Recognition of Mucin-6 by a helical minibinder

A phenylalanine on a β-strand offers its ring to the binder at this site on human Mucin-6 (MUC6), among charged strand residues and loops bearing proline, isoleucine and histidine. All structures and effects described here are computed predictions, and none has been confirmed by experiment.

Target sequence: GHCSLEGGSFVTTFDARPYRFHGTCTYILLQSPQLPEDGALMAVYDKSGVSHSETSLVAVVYLSRQDKIVISQDEVVTNNGEAKWLPYKTRNITVFRQTSTHLQMATSFGLELVVQLRPIFQAYVTVGPQFRGQTRGLCGNFNGDTTDDFTTSMGIAEGTASLFVDSWRAGNCPAALERETDPCS

Starting binder: GSAEEIRKLVEDAKKELEEARRLFEEAKRLAEEGNLEEAERLLTESILELLEAIFELKEAARLAGDERLTEELERLAEELLKLIIEVERLYVEIEREE

Predicted starting complex, target first:
């Protein structure tokens, strides 16, 4: 399964459902029982400096009981707040520079993250087949059906991206429709 | 209906591809003139146009479902992705000169 977060605030789910949203919050990309230690993958969006999009991806976060790995657009990688030189390893996770413009987080539990740092900060999430039907968040539910990929955190399938995205906020952020004048605090 | 919606998406993607090509050519000219900062800005804008086009093609493919239409859309998507690679390659070259 492949999920992408591309420039312009574009997202494509594990079931290939494309959508776009404009928001300035941290959002849950992926939760699954297949991720150890209550793991979750999250995306941070903030106001964009470019004319084609109001918001853009600024960081990707892997959070579990043991680790908080942050890969940010300023090319700094931290774990639990401590800056790390690459390559960097834990028991189950390796973060390394794939190319001059790309970083990779590889895991033993079937999650792979590739982050493009330049020219535009983008992220590509790959999960193994064991995740099929067992994912939640902005990357969808990975069940082979695009009609319910917009399932909210409350389990309601929505027809619009904005309601779906707002339900996956990880913090006190304004709703997407309201935040054109009030950014996330 | 769906056929009209698909046609509009494809037309928009083609317009964005044309604009992205224009931006790329202008960026190359600026880079040759030594205006590297403006060249990088135009390369970024070119990529954003291409990403908008790719999104529209993904939506068109989702709506179409037809194998023949999907192949036509895939050829256009390949053209867009080829251009992204060229634009990104120039971007990296310009950064090395800075």
């Amino acid at each position: 399964g492949h999920c992408s977060l591309e420039g312009g605030s574009f997202v494509t789910t594990f079931d290939a459902r494309p959508y776009r949203f404009h928001g300035t919050c941290t959002y849950i990309l992926l939760q699954s029982p297949q991720l150890p230690e209550d793991g979750a993958l999250m995306a941070v969006y903030d106001k964009s400096g470019v004319s084609h999009s109001e918001t853009s991806l600024v960081a990707v976060v892997y959070l579990s009981r043991q680790d908080k790995i942050v890969i940010s657009q300023d090319e700094v990688v931290t774990n639990n707040g401590e800056a790390k030189w690459l390559p960097y390893k834990t028991r189950n996770i390796t973060v390394f520079r794939q190319t001059s413009t790309h970083l990779q987080m590889a895991t033993s539990f079937g999650l792979e993250l590739v982050v493009q740092l330049r020219p535009i900060f983008q992220a590509y999430v790959t999960v193994g087949p064991q995740f099929r039907g067992q994912t939640r968040g902005l990357c969808g539910n990975f069940n082979g059906d695009t009609t319910d990929d917009f399932t909210t955190s409350m389990g309601i399938a929505e027809g619009t991206a904005s309601l779906f995205v707002d339900s996956w906020r990880a913090g006190n952020c304004p709703a997407a429709l309201e935040r054109e004048t009030d950014p996330c605090s | 209906g769906s056929a009209e919606e698909i046609r509009k998406l494809v037309e928009d993607a083609k317009k964005e591809l044309e604009e992205a090509r224009r931006l790329f050519e202008e960026a190359k000219r600026l880079a040759e003139e030594g205006n590297l900062e403006e060249a990088e800005r135009l390369l970024t804008e070119s990529i954003l146009e291409l990403l908008e086009a790719i999104f529209e093609l993904k939506e068109a493919a989702r709506l179409a479902g037809d194998e023949r239409l999907t192949e036509e859309l895939e050829r256009l998507a390949e053209e867009l992705l080829k251009l992204i690679i060229e634009v990104e390659r120039l971007y990296v070259e310009i950064e090395r000169e800075e």

The binder's second helix lays Leu51, Glu52 and Phe55 against that ring, target Phe10, and sets Thr44, Ile47 and Leu48 against target Ile120. Its third helix meets target Gln116, Arg118 and Pro119. Each step applies mutations to the template, the best binder so far, and is judged against it.

Step 1. Glu45→Ser + Glu88→Leu. Binder Glu45 grazes target His52, while Glu88 hydrogen-bonds to target Gln116 and rests on Pro119. The predicted effect is strongly negative, and the starting design remains the template. The binder docks differently, with Leu88 against target Lys68, Thr78 and Asn79. Losing the hydrogen bond may contribute, but the two mutations cannot be separated.

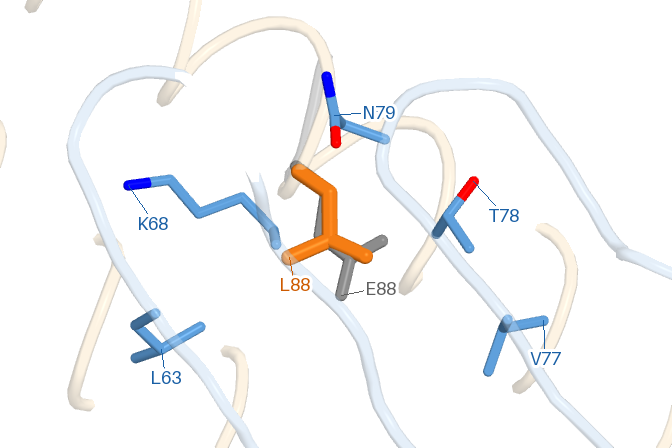
Glu88→Leu with the old binder overlaid on the new pose: old side chain gray, new one orange, and target residues, including Lys68, Thr78 and Asn79, blue. Dashes in these pictures mark polar contacts in a single prediction; the text counts only contacts that most of the models share.

Step 2. Lys58→Arg + Glu95→Tyr. Binder Lys58 forms a salt bridge with target Glu6, hydrogen-bonds to Thr12 and touches Pro18; binder Glu95 pairs with target Arg118. The combination is predicted to be slightly damaging and is dropped. Tyr95 hydrogen-bonds to target Arg118, and Arg58 only brushes Thr12 and Pro18. Giving up the charge pairs plausibly explains the small cost.

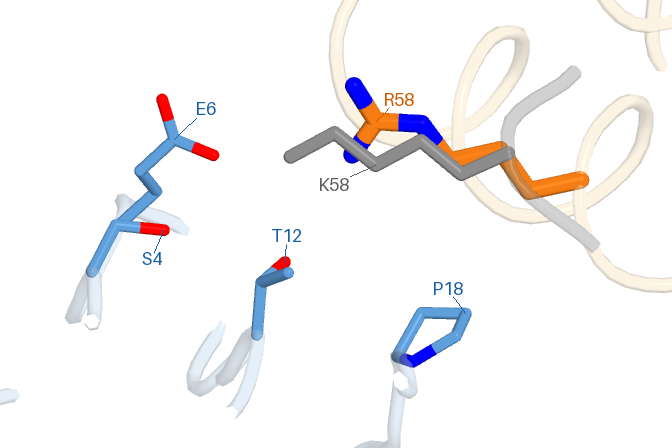
Lys58→Arg beside target Glu6, Thr12 and Pro18.

Step 3. Lys58→Arg + Ile84→Phe. The lysine that pairs with target Glu6 is replaced again, along with a third-helix isoleucine that has no steady target contact. This pair is predicted to be severely damaging and is discarded. No reliable binding arrangement emerges, so contacts offer no explanation; the bulkier ring may disturb the binder's own packing.

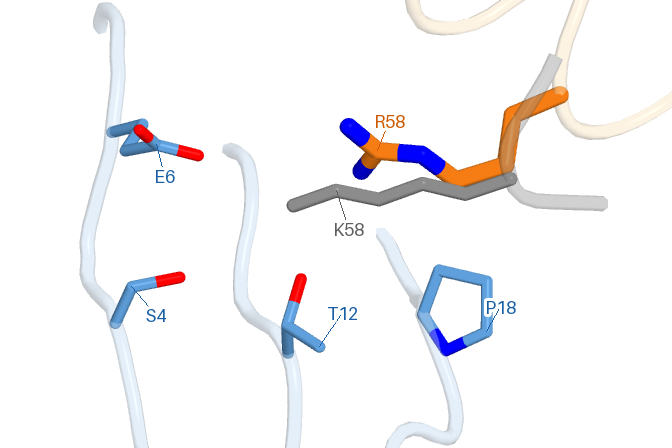
Lys58→Arg with target Ser4, Glu6, Thr12 and Pro18.

Step 4. Lys58→Arg + Glu88→Phe. The same lysine mutation accompanies replacement of the glutamate that bonds to target Gln116. The predicted effect is slightly positive, and both mutations enter the template. Phe88 lies against target Thr101 and Pro119, while Arg58 makes only glancing contact. Nonpolar packing may compensate for the lost hydrogen bond, which evidently is not indispensable.

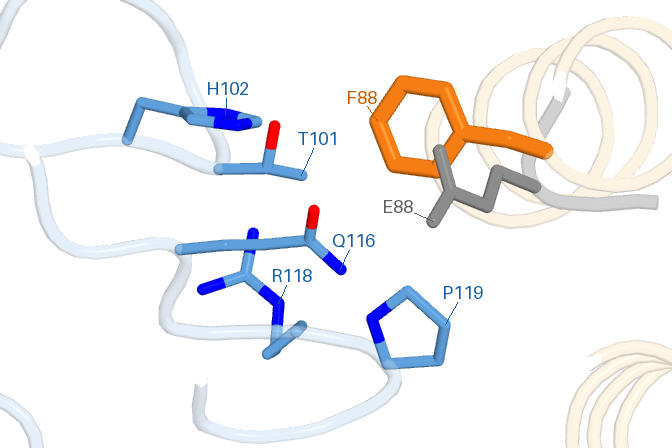
Glu88→Phe among target Thr101, Gln116 and Pro119.

Step 5. Glu49→Thr + Phe55→Gln. On the second helix, Glu49 hydrogen-bonds to target His52, and Phe55 covers target Phe10, Pro18 and Tyr19. With a strongly negative predicted effect, the pair is rejected. The binder can no longer be placed with confidence. A polar amide is probably a poor substitute on this patch of rings, though the change at position 49 may share the blame.

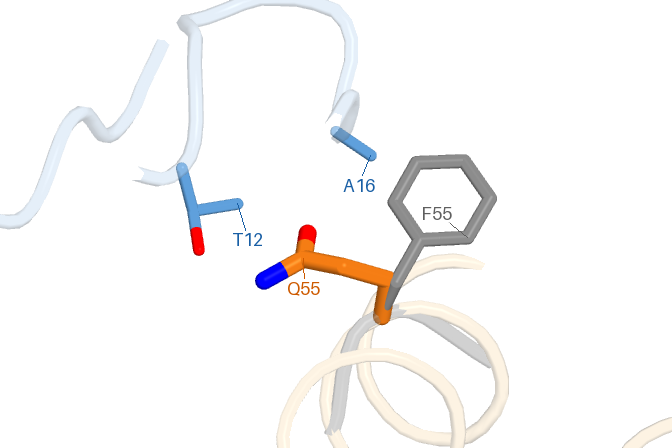
Phe55→Gln near target Thr12 and Ala16, with the old binder overlaid on the new pose.

Step 6. Leu51→Met + Phe88→Glu. Binder Leu51 sits on target Glu6 and Gly7, and Phe88 on target Thr101 and Pro119. The mutations are predicted to be tolerated, without gain, so the template stands. Met51 touches Glu6 alone, and Glu88 recovers its bond to target Gln116. Polar and nonpolar contacts appear to trade about evenly here.

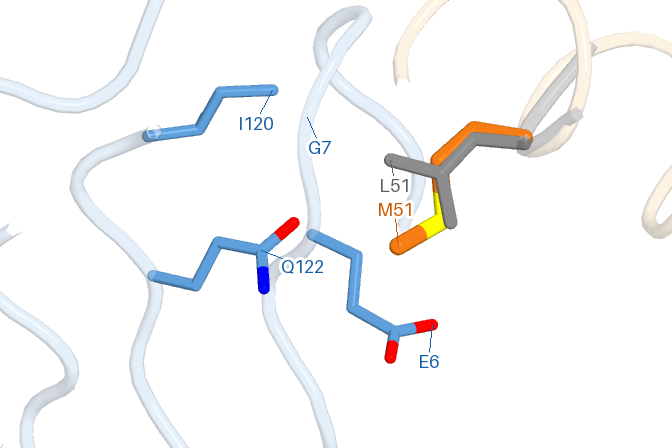
Leu51→Met beside target Glu6, Gly7 and Gln122.

Step 7. Leu48→Ile + Phe88→Glu. Binder Leu48 nestles among target loop residues Gly7, Val50, His52 and Ile120; Phe88 again gives up its place on Thr101. The predicted effect is negative, and neither mutation is kept. Ile48 reaches the same partners as leucine, so the contacts do not explain the loss. Because the reversion at 88 was part of a neutral pair in step 6, suspicion falls on isoleucine's β-branched shape.

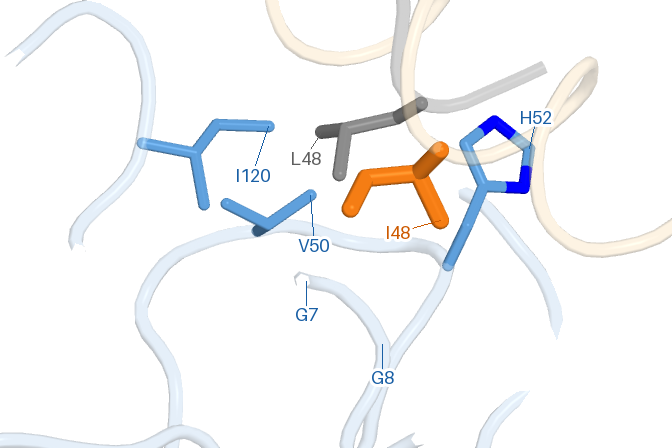
Leu48→Ile among target Gly7, Val50, His52 and Ile120.

Step 8. Thr44→Ile + Phe88→Glu. Binder Thr44 touches target Pro119 and Ile120, and Phe88 leans on the same proline. This combination is predicted to be advantageous and becomes the template, which now differs from the start by Ile44 and Arg58. Ile44 meets target Ile120, Glu88 bonds to target Gln116, and Arg58 gains a salt bridge with target Glu6. A better hydrophobic match at Ile120 is one plausible contributor.

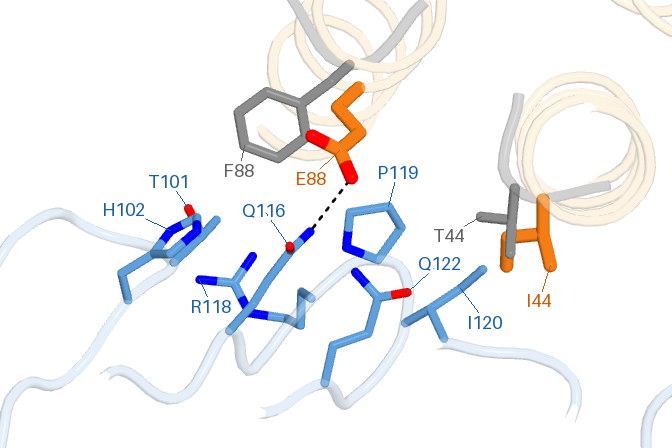
Thr44→Ile + Phe88→Glu with target Thr101, Gln116, Pro119 and Ile120.

Step 9. Leu48→Ser + Glu88→Ser. Binder Leu48 spans the target loops from Gly7 to Ile120, while Glu88 contacts target Gln116 and Pro119. Shortening both is predicted to be highly damaging, and the template is retained. No dependable pose results. Serine is probably too small and polar to fill the leucine's place, although its cost cannot be separated from that at 88.

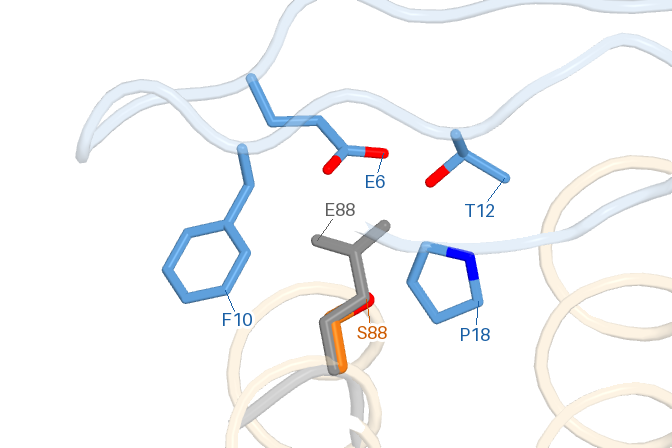
Glu88→Ser near target Glu6, Phe10, Thr12 and Pro18, with the old binder overlaid on the new pose.

Step 10. Ile44→Thr + Phe55→Trp. Binder Ile44 rests on target Ile120, and Phe55 on target Phe10, Pro18 and Tyr19. The predicted effect is negative, so the pair is set aside. Trp55 extends to target Val11 and Thr12, but binder Leu51 loses its hold on Glu6 and Phe10. The larger ring may prop its neighbor away from the surface, and the reversion at 44 may also cost something.

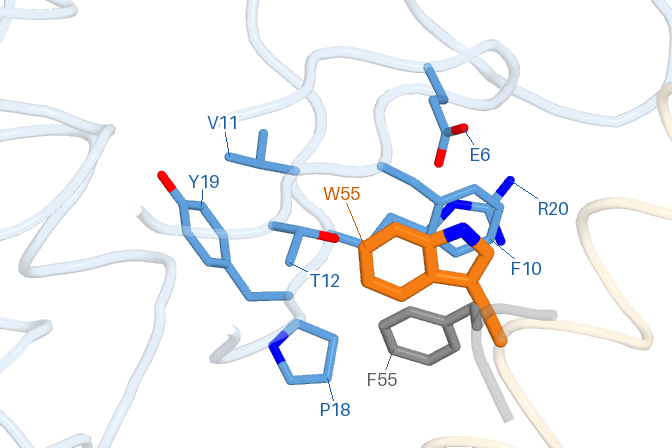
Phe55→Trp over target Phe10, Val11, Thr12, Pro18 and Tyr19.

Step 11. Ile44→Thr. The side chain facing target Ile120 now changes alone. The predicted effect is probably negative, and Ile44 stays. Threonine still reaches Ile120, though binder Glu45 no longer lies against target His52. This tentatively supports a preference for isoleucine's larger nonpolar surface.

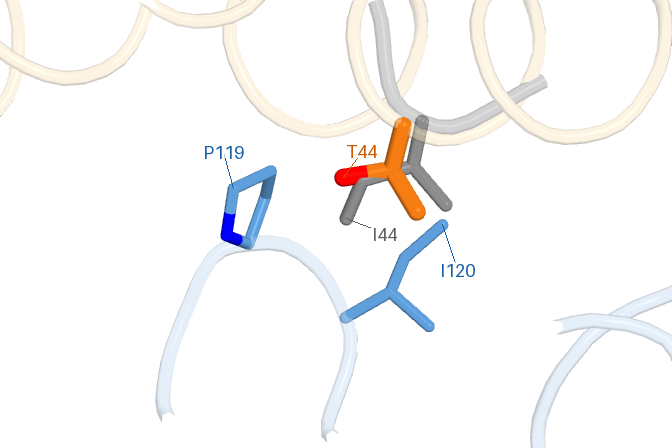
Ile44→Thr beside target Pro119 and Ile120.

Step 12. Ile44→Thr + Leu81→Tyr. The same reversion at target Ile120 is joined by a mutation of third-helix Leu81, which has no stable contact with the target. Together they are predicted to be advantageous, and both are carried forward. Tyr81 lies against target Glu6 and hydrogen-bonds to it, while Arg58 loses its salt bridge there. Since Thr44 alone is probably unfavorable, the gain points to tyrosine, whose length and hydroxyl suit a carboxylate that leucine does not engage.

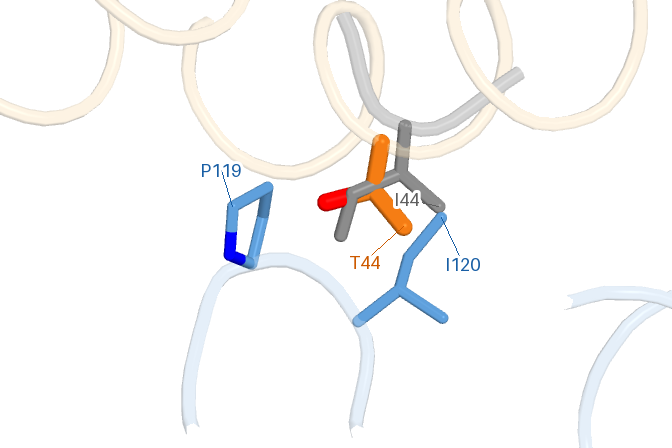
Ile44→Thr facing target Pro119 and Ile120.

Step 13. Arg41→Tyr + Thr44→Met + Tyr81→Leu. Binder Arg41 has no consistent partner, Thr44 touches target Ile120, and Tyr81 bonds to target Glu6. The set is predicted to be damaging and is not adopted. Tyr41 merely skims target Ser51, Met44 makes only faint loop contacts, and Leu81 lets go of Glu6. Removing Tyr81 could account for much of the decline.

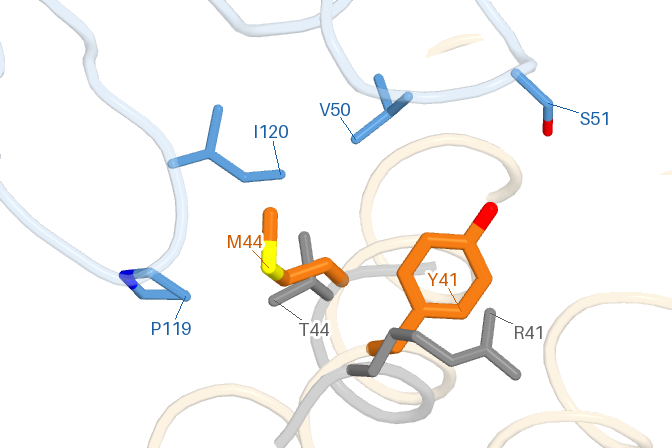
Arg41→Tyr + Thr44→Met near target Val50, Ser51, Pro119 and Ile120.

Step 14. Leu51→Phe. In the template, this leucine lies across target Glu6, Gly7 and Phe10. The predicted effect is positive, and Phe51 joins the template. The ring keeps those partners and adds target Gln122, suggesting that it fills space left open by leucine. Nearby contacts shift: target His52 now rests against binder Glu52 instead of Leu48.

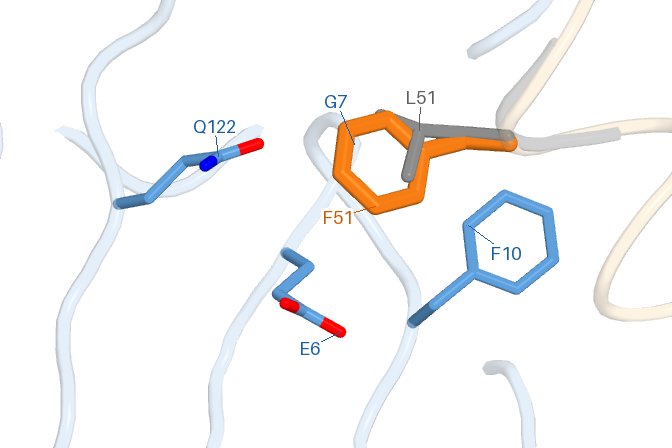
Leu51→Phe among target Glu6, Gly7, Phe10 and Gln122.

Step 15. Phe51→Leu + Tyr81→Arg. Both outgoing rings touch target Glu6, and Phe51 also reaches Gly7, Phe10 and Gln122. Their replacement is predicted to be damaging, leaving the template unchanged. Arg81 forms a salt bridge with Glu6, but Leu51 falls short of Gln122. Undoing step 14 may explain the loss by itself; the new charge pair does not make up for it.

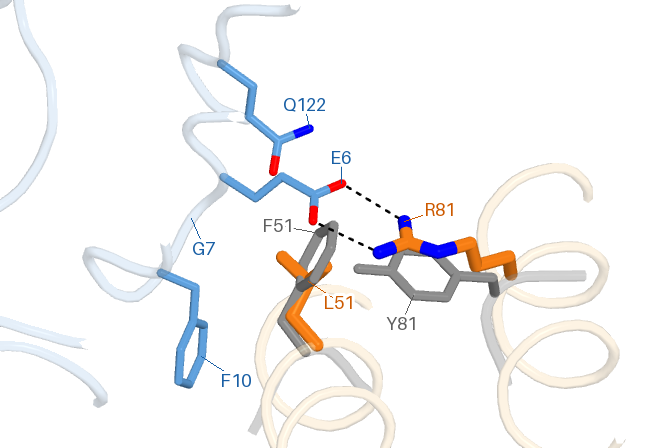
Phe51→Leu + Tyr81→Arg with target Glu6, Gly7, Phe10 and Gln122.

Step 16. Arg58→Asn + Glu88→Leu. Binder Arg58 hydrogen-bonds to target Thr12 and lies along Pro18, while Glu88 bonds to target Gln116. Here the predicted effect is sharply negative, and the pair is dropped. The binder's placement becomes uncertain. Losing polar anchors on both helices may be responsible; Leu88 also features in step 1, but is never tested alone.

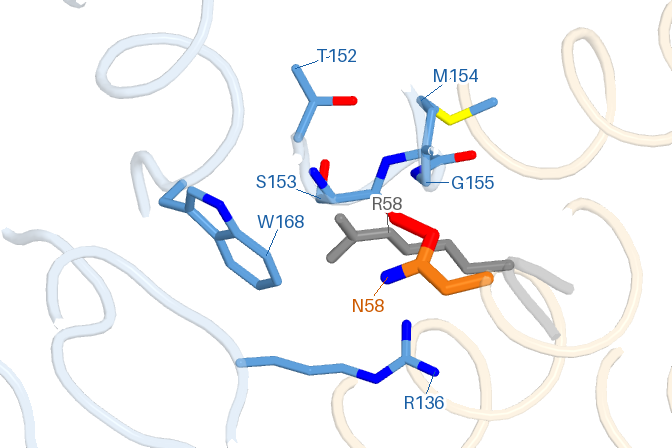
Arg58→Asn near target Arg136, Met154 and Trp168, with the old binder overlaid on the new pose.

Step 17. Leu48→Tyr + Phe51→Leu + Tyr81→Leu. Binder Leu48 contacts target Gly7, Val50, Ser51 and Ile120, while Phe51 and Tyr81 converge on target Glu6. The three mutations are predicted to be damaging and are not kept. Tyr48 occupies much the same loop site, but the Gln122 contact and the hydrogen bond from position 81 vanish. Those reversions could explain the result, leaving tyrosine's own effect unresolved.

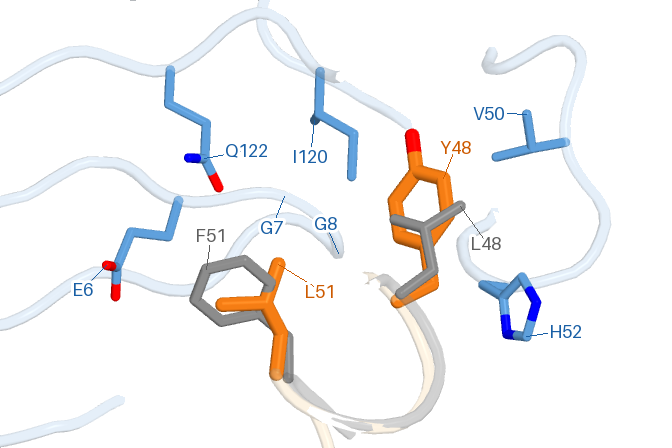
Leu48→Tyr + Phe51→Leu among target Glu6, Gly7, Val50, His52, Ile120 and Gln122.

The best design is the template from step 14, carrying Leu51→Phe + Lys58→Arg + Leu81→Tyr. Its interface is modelled with confidence, and the predicted effect relative to the start is strongly positive.

Final binder: GSAEEIRKLVEDAKKELEEARRLFEEAKRLAEEGNLEEAERLLTESILELFEAIFELREAARLAGDERLTEELERLAEELYKLIIEVERLYVEIEREE

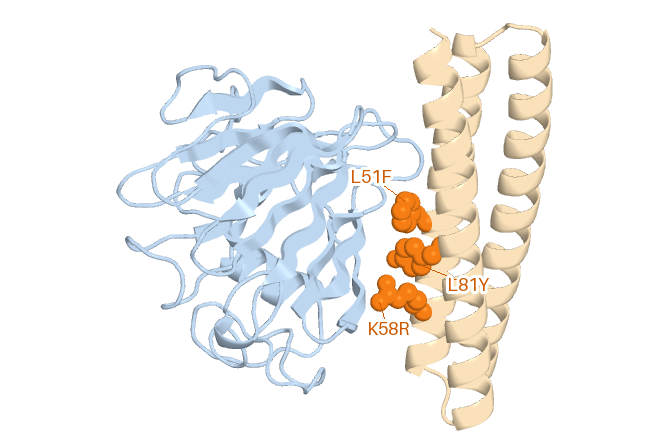
The final complex, with the target pale blue, the binder pale orange and side chains that differ from the start as orange spheres.

The predictions favor a binder with a hydrophobic stripe along its second helix: Leu48 among the target's loops, Phe51 between target Phe10 and Gln122, and Phe55 over target Phe10 and Pro18. On the third helix, they favor Tyr81 as a hydrogen-bond donor to target Glu6. Phe51 and Tyr81 have the clearest support. Position 44 accepts threonine against target Ile120; isoleucine is probably preferable, but is untested alongside those two rings.

Polar contacts border the stripe, joining binder Glu49, Glu52, Arg58, Glu88 and Glu95 to target His52, Arg20, Thr12, Gln116 and Arg118, respectively. A long basic side chain suits position 58, and either glutamate or phenylalanine serves at 88. On the evidence of paired mutations, the predictions disfavor serine or isoleucine at 48, glutamine or tryptophan at 55, asparagine at 58, phenylalanine at 84, and leucine or serine at 88.